# Side-chain replacements in a minibinder against Naegleria proteasome assembly chaperone 4

The target was proteasome assembly chaperone 4 from Naegleria, possibly a single domain of the protein. Its site was a largely hydrophobic surface formed by β-strands, with neighbouring loops and a helix. All structures and binding outcomes here were computed; none was measured in a laboratory.

Target sequence: MSDATLLQTINKMDASSNEMSIRPEKIVDSKLQIHKYCVPYLNEEKIYILVIINATTNQVWVWIGSQEAPTFKYLSIAMQSRLSPTPICTSVIGHSSMGLPSISSSIAERLTMKFKRVFIVSYNLKEDQDGQLQLFAEKNVFDIFKKLLN

Starting 70-residue binder: MTKEEKEAKFKKAMVEIISILLNAKPGDKEKAEQAKSAFREFQETASILSEKQQKLLGELFSLVIEYLEN

Predicted structure:
């Protein structure tokens, strides 16, 4: 089947200014898909979103951050539970001292709940006082996966 | 190595792979060698992860190295 070919045709033609080039035309069933997104936020800020899909296992990795000084402060993994409709989410790196879920864990849990895949999430944007950067980043991440995963 | 030292090295390895991927193209052999170095750091520190988490991330590193080599 030619699912990767259709994705190539549509997304590359319309989003060249906001999307790094990806050349997946080799195979429809390639083992790895890498998607890179650069989304402008306010004045001169840019949010980078790196998506890696393991096509064999349908496991998805998402890193959200800035390119100028890439960081890796948090890592959370969410997966479906056989015991509950709520996904199991584990914070691997970067635990909250207040017992509150991290941003990475919240995003991972919600992505797994919606898309029914294993999500490995690392959110590394700076904290903003009103949370608008976080909301913007999350909206973009969810919109990306609505296109990539249905 | 202490748990704190392992975690710092693990984070460094992940930063290296992210930086490589943000700037690399397929078949970038120099970046592939850098990714292999990051993978060795990951392997040295993988004990901070569960066995299942080690498998998940190890497969990611292997696929990234393959992508960069081809």
């Amino acid at each position: 089947m030619s699912d990767a070919t259709l994705l190539q045709t549509i997304n590359k033609m319309d989003a060249s200014s906001n999307e790094m080039s990806i050349r997946p035309e080799k195979i429809v069933d390639s083992k790895l898909q890498i998607h890179k997104y650069c989304v402008p936020y306010l004045n001169e800020e840019k949010i980078y979103i790196l998506v890696i899909i393991n096509a064999t296992t349908n496991q998805v990795w998402v890193w959200i951050g800035s390119q100028e000084a890439p960081t890796f402060k948090y890592l959370s993994i969410a997966m479906q539970s056989r015991l509950s409709p709520t996904p199991i989410c584990t914070s691997v790196i970067g635990h909250s001292s207040m017992g509150l879920p991290s941003i990475s864990s919240s995003i991972a849990e919600r992505l797994t709940m919606k898309f029914k895949r294993v999500f490995i999430v690392s959110y590394n944007l700076k904290e903003d006082q009103d949370g608008q950067l976080q909301l913007f980043a999350e909206k973009n991440v969810f919109d990306i996966f609505k296109k990539l995963l249905n | 190595m202490t748990k704190e030292e392992k975690e710092a090295k693990f984070k460094k390895a992940m930063v290296e792979i992210i930086s490589i991927l943000l700037n690399a193209k397929p078949g970038d052999k120099e970046k592939a060698e850098q990714a292999k170095s990051a993978f060795r750091e990951f392997q040295e520190t993988a004990s901070i992860l569960s066995e299942k988490q080690q498998k998940l991330l190890g497969e990611l590193f292997s696929l990234v190295i393959e992508y960069l080599e081809n």

The binder laid its first and third helices against the site. Helix 1 ran from the target's Ile93, past Phe72 and Trp63, to Lys36, which hydrogen-bonded to the binder's backbone. Helix 3 covered the target's Ile77, Ile52, Trp61 and Leu32. Each variant was built on and compared with the incumbent, the best design up to that point.

## Q53E

The binder's Gln53, in helix 3, rested against the target's Ile77 and Val92. Relative to the starting design, Q53E made an equivalent binder in the prediction, and it was not kept. Glutamate touched the same residues, although the binder's Leu56 lost the target's Ile120. The two side chains are similar in shape, which probably mattered more here than charge.

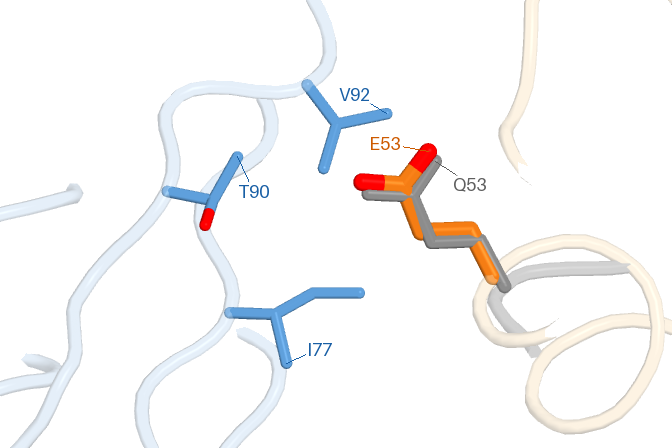
Q53E beside the target's Ile77, Thr90 and Val92, with the old side chain gray, the new one orange and target residues blue. Only one of the repeated predictions is pictured each time, with dashes for its possible hydrogen bonds; the text follows the consensus of the predictions, so the two can differ.

## S19P

Ser19, in the binder's helix 1, only grazed the target's Pro70. Carrying S19P, the binder was predicted to interact far more weakly than the incumbent. The proline settled against Pro70 and a few contacts formed elsewhere, but the binder's Ile18 lost the target's Phe72. Proline cannot donate a backbone hydrogen bond, so it probably strained this interface helix.

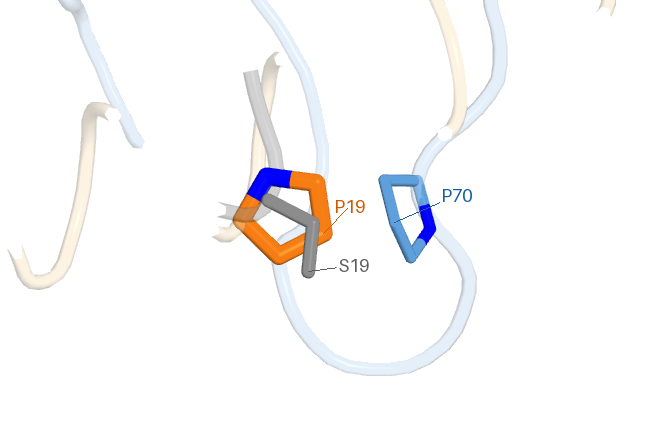
S19P with the target's Pro70.

## V15M, L56N and E59H

The binder's Val15, in helix 1, touched the target's Pro70, Thr71 and Phe72. In helix 3, Leu56 met the target's Gln59, Ile77 and Ile120, while Glu59 brushed Thr57 and Gln59. With these replacements, the modelled complex seemed far more loosely bound. Met15 lost Pro70, Asn56 lost both isoleucines, and His59 made only glancing contacts. A polar amide suits a hydrophobic patch poorly, making Asn56 a plausible cause, though it was not isolated.

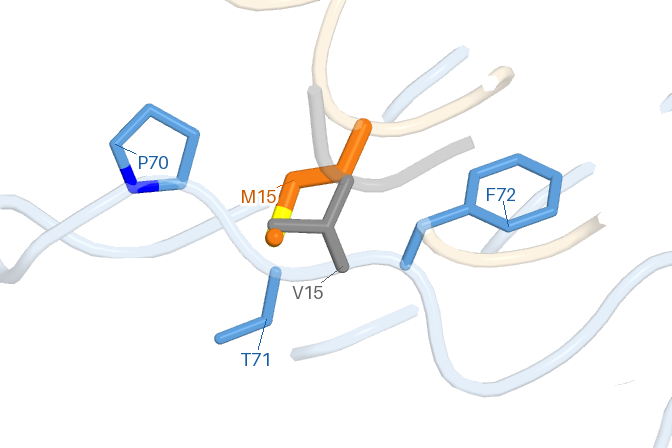
V15M with the target's Pro70, Thr71 and Phe72.

## L21A, K52R and Y67D

The binder's Leu21, late in helix 1, touched the target's Leu50 and hydrogen-bonded through its backbone to Lys36. In helix 3, Lys52 met the target's Met79, and Tyr67 covered Leu32 and Ile34. Predicted binding deteriorated versus the incumbent. All three new residues kept those partners, so the contacts alone did not explain the loss. A smaller side chain at 21 and a charge against hydrophobic residues at 67 could each have contributed.

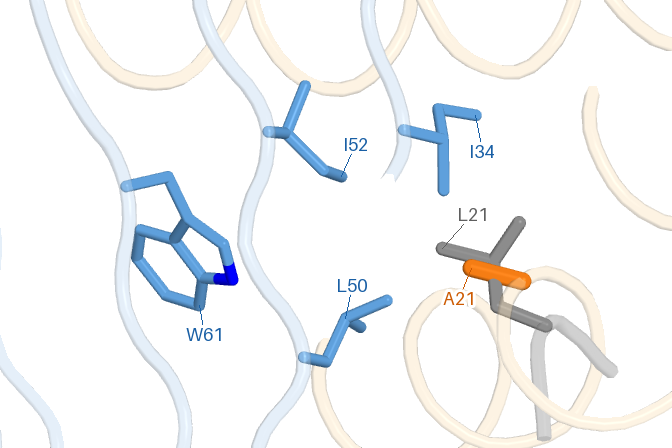
L21A with the target's Ile34, Leu50, Ile52 and Trp61.

## L49F, L56F and E66M

Leu49, in the binder's loop before helix 3, skimmed the target's Val92. Leu56 lay against the target's Gln59, Ile77 and Ile120, and Glu66, late in helix 3, grazed Lys31. The combination was predicted to be an improvement and became the incumbent, with all three replacements carried forward.

The binder shifted on the target. Phe49 engaged Val92, Phe56 held Gln59 and Ile120 while losing Ile77, and Met66 had no steady partner. The larger rings may have covered the hydrophobic surface more fully, but no single replacement could be credited.

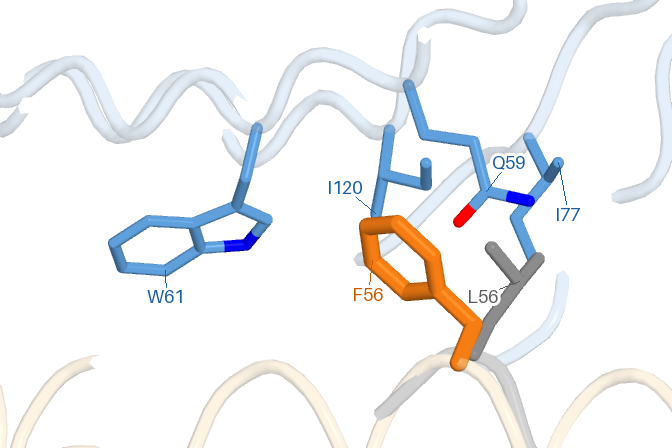
L56F with the target's Gln59, Trp61, Ile77 and Ile120.

## L60F

The binder's Leu60, midway along helix 3, sat against the target's Ile52 and Trp61. In the model, the L60F mutant looked like an improvement, and it became the incumbent. Phenylalanine kept both partners while the binder repositioned. Its Leu21 gained the target's Ile52, Phe56 gained Trp61 and Lys11 gained Lys73, at the cost of some other contacts. A broad ring beside tryptophan probably filled this space better and reseated both helices.

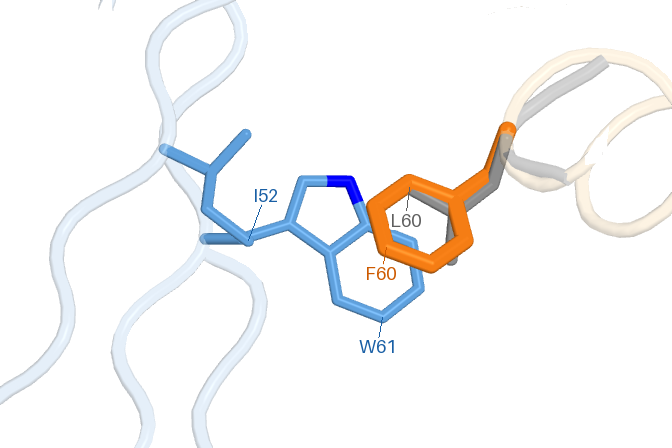
L60F with the target's Ile52 and Trp61, the old binder being overlaid on the new pose.

## E59Q

The binder's Glu59 now had no steady contact with the target. Relative to the incumbent, E59Q gave a predicted binder of equal strength and was not kept. Glutamine also found no lasting partner, although the binder's Val64 and Tyr67 picked up the target's Leu32. The charge here apparently contributed little.

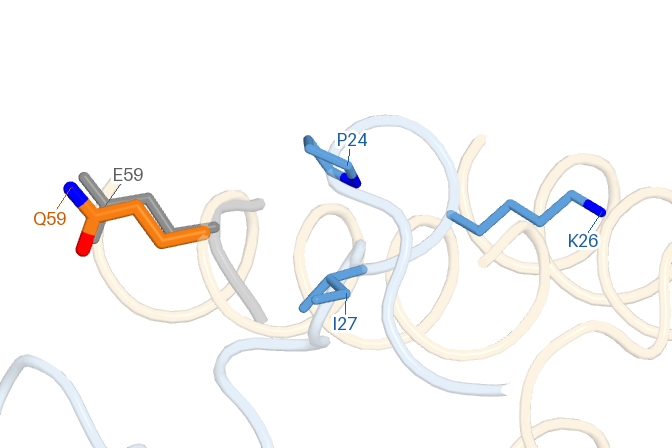
E59Q with the target's Pro24, Lys26 and Ile27.

## Y67I

The binder's Tyr67, near the end of helix 3, leaned on the target's Ile34. Carrying Y67I, the binder formed a weaker predicted interaction than the incumbent. Isoleucine reached the target's Ile27 and Val28 as well as Ile34, but the pose moved. In helix 1, Val15 lost the target's Pro70, Ile18 lost Leu50 and Leu21 lost Ile34. The tyrosine ring may have helped position the whole binder, which would also fit the earlier variant containing Y67D.

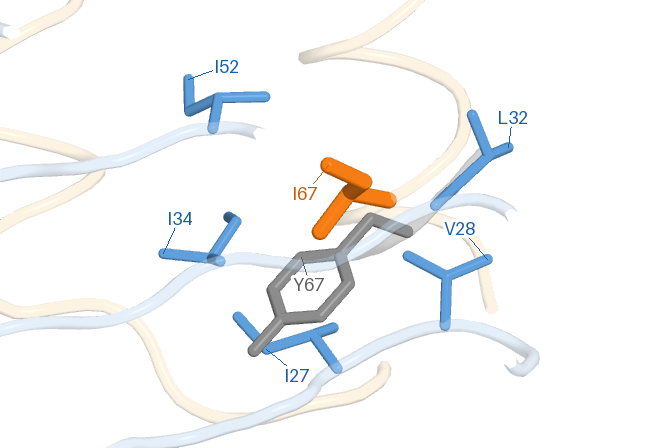
Y67I with the target's Ile27, Val28, Leu32, Ile34 and Ile52.

## K11R, K52M and F60R

The binder's Lys11, in helix 1, touched the target's Lys73 and Ile93. Lys52 met the target's Ile10, and Phe60 lay against Ile52 and Trp61. With these replacements, the computed complex seemed much more loosely bound. Arg11 hydrogen-bonded to the backbone of Lys73, and Met52 met the target's Met79. Arg60 kept the same neighbours, but the pose shifted, undoing the binder's Leu21 contact with Ile52 and its Phe56 contact with Trp61. Burying a charge at 60 was the likeliest cause, though not an isolated one.

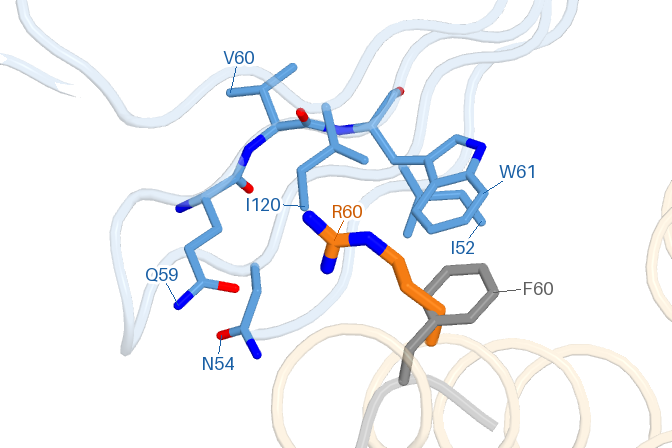
F60R with target residues including Ile52, Asn54, Gln59 and Trp61.

## K55L, S62Y and L63S

In the binder's helix 3, Lys55 brushed the target's Thr9 and Met13, Ser62 had no steady partner, and Leu63 touched Ile27 and Leu32. Computed binding held steady, and the incumbent stayed. In a shifted pose, Leu55 had no lasting contact, Tyr62 reached the target's Met1 and Thr9, and Ser63 kept only Leu32. The gain at 62 may have offset the loss at 63, or neither may have mattered much.

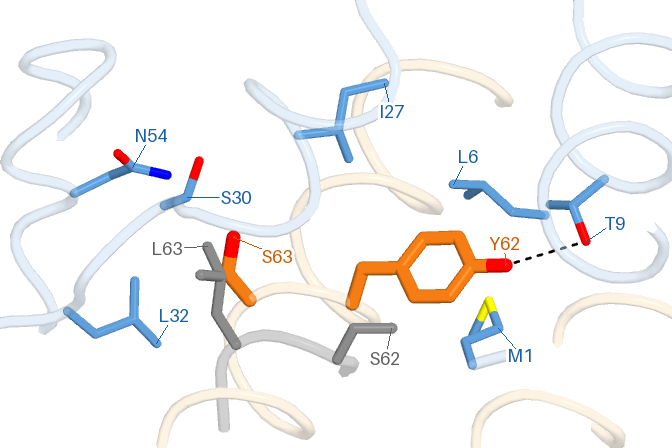
L63S and S62Y with target residues including Met1, Thr9, Ile27 and Leu32.

## K12E

The binder's Lys12, in helix 1, made no steady target contact. K12E was predicted to be a wash and was not kept. The pose shifted, but glutamate likewise found no partner, probably because this position faced solvent.

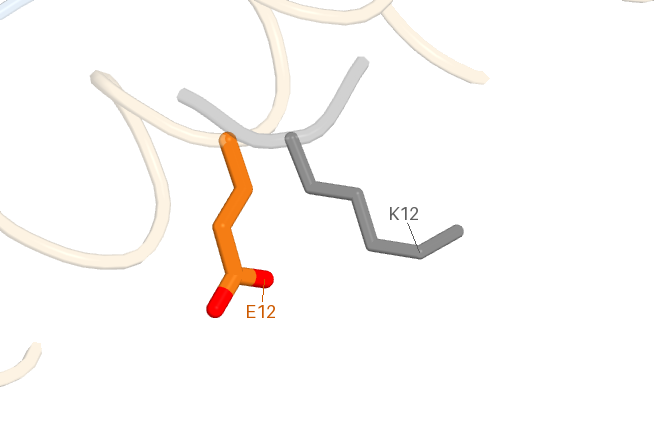
K12E, with no target residue close enough to be drawn.

## L21A

The binder's Leu21 now nestled among the target's Ile34, Leu50 and Ile52, with its backbone bonded to Lys36. In the model, L21A alone looked like a large step backward. Alanine kept the hydrogen bond and Leu50 but lost both isoleucines. The binder moved, and its Lys11 left the target's Lys73 and Ile93. Leucine probably anchored helix 1 by filling a hollow that a methyl group could not.

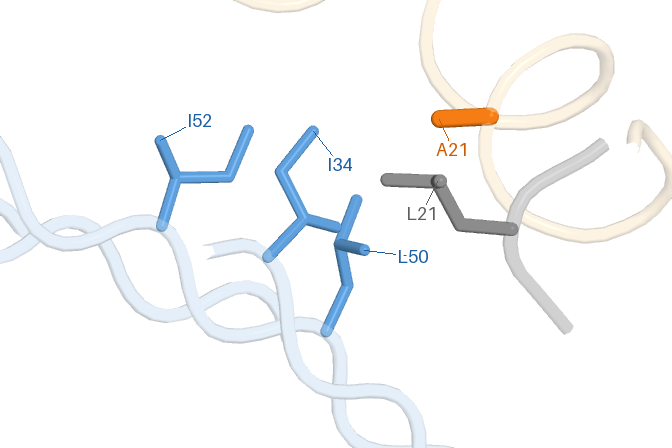
L21A with the target's Ile34, Leu50 and Ile52.

## F10G, K52G and F60R

The binder's Phe10, in helix 1, touched the target's Ile93, while Lys52 met Ile10 and Phe60 met Ile52 and Trp61. Relative to the incumbent, these replacements made a far poorer predicted binder. It could not be placed reliably on the target, so its contacts were unknown. Losing two rings, adding helix-destabilising glycines and charging position 60 could all have contributed.

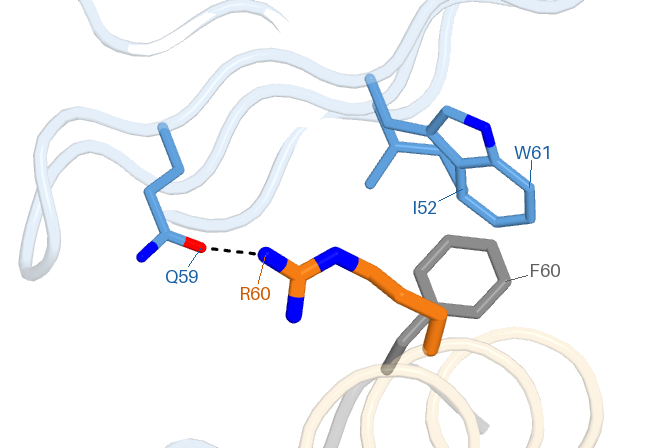
F60R with the target's Ile52, Gln59 and Trp61.

## A24S

Ala24, in the binder's loop after helix 1, hydrogen-bonded through its backbone to the target's Lys36. Carrying A24S, the binder matched the incumbent in predicted strength, and the replacement was not kept. Serine preserved the bond, presumably because another small side chain left the backbone undisturbed.

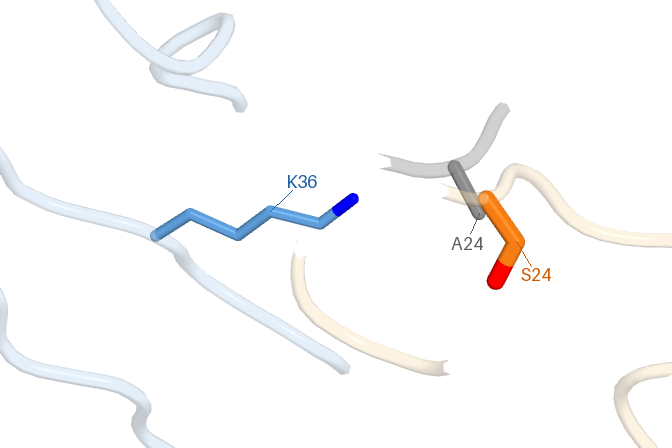
A24S with the target's Lys36.

## F10Y, L22F and A24L

The binder's Phe10 touched the target's Ile93. Leu22, at the end of helix 1, lay against the target's Trp63, and both it and Ala24 made backbone bonds to Lys36. With these replacements, the modelled complex seemed far more loosely bound. No dependable binding arrangement emerged, leaving no contacts to explain the loss. Bulk at 22 and 24 may have crowded the approach to Lys36, or the hydroxyl at 10 may have been poorly accommodated.

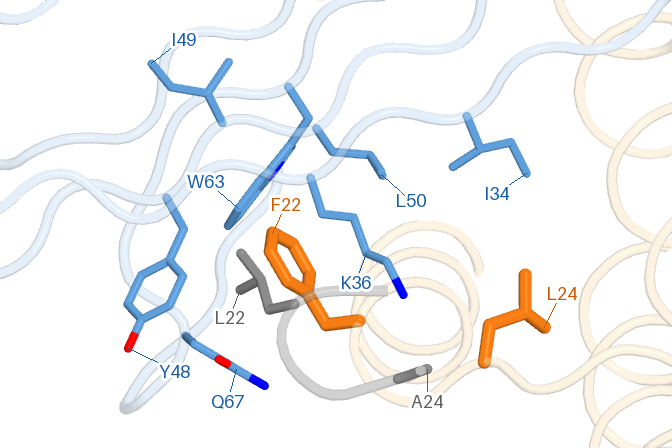
L22F and A24L with target residues including Lys36, Tyr48, Leu50 and Trp63.

## L21V, F49Y and E59L

The binder's Leu21 touched the target's Ile34, Leu50 and Ile52 and bonded to Lys36. Phe49 covered the target's Val92 and Ile93, and Glu59 had no steady partner. Predicted binding deteriorated sharply. Val21 lost Ile52, Tyr49 made no lasting contact, and Leu59 only skimmed the target's Gln59. The pose shifted, taking the binder's Glu7 and Lys11 off Ile93. The shortening at 21 echoed L21A, but Tyr49 could have shared the blame.

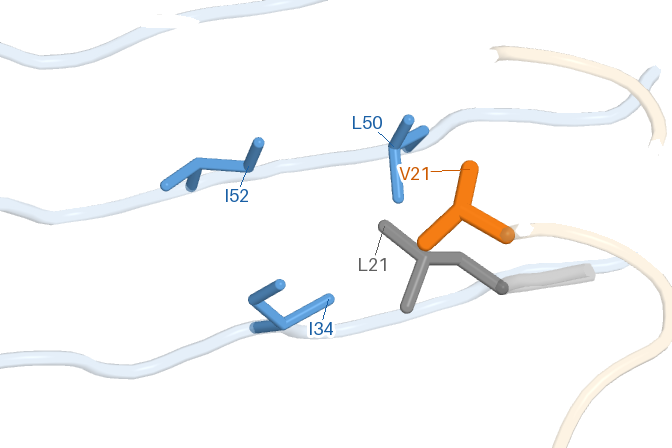
L21V with the target's Ile34, Leu50 and Ile52.

## The design carried forward

The best design combined L49F, L56F, L60F and E66M. It was predicted to bind far better than the starting design, with a confidently modelled interface.

Final sequence: MTKEEKEAKFKKAMVEIISILLNAKPGDKEKAEQAKSAFREFQETASIFSEKQQKFLGEFFSLVIMYLEN

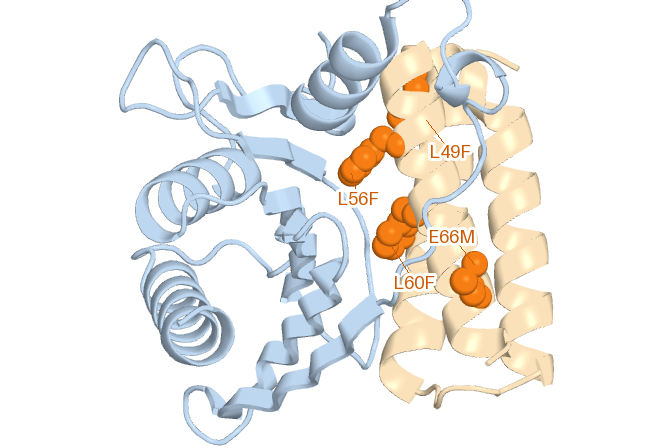
The final complex, with the target pale blue, the binder pale orange and side chains that differ from the start as orange spheres.

## What this target wants from a binder

The predictions favored large hydrophobic side chains over the target's strands. The clearest cases, each tested singly, were the binder's Phe60 against Ile52 and Trp61, Leu21 among Ile34, Leu50 and Ile52, and Tyr67 over Ile34. Phe49 on the target's Val92 and Ile93, and Phe56 among Trp61, Ile77 and Ile120, were supported only in combination with Met66.

The modelled interface also used the binder's hydrophobic Phe10, Met14, Val15, Ile18 and Leu22, with backbone bonds from residues 21, 22 and 24 to the target's Lys36. Binder positions 12, 53 and 59 tolerated changes in charge, and 24 accepted serine.

The predictions disfavored proline within helix 1, a shorter side chain at 21 and loss of the ring at 67. Less certainly, since these changes came in groups, they argued against a polar residue at 56, arginine at 60 and added bulk at 22 and 24. New local contacts alone did not signal better predicted binding, particularly when contacts along helix 1 were lost in exchange.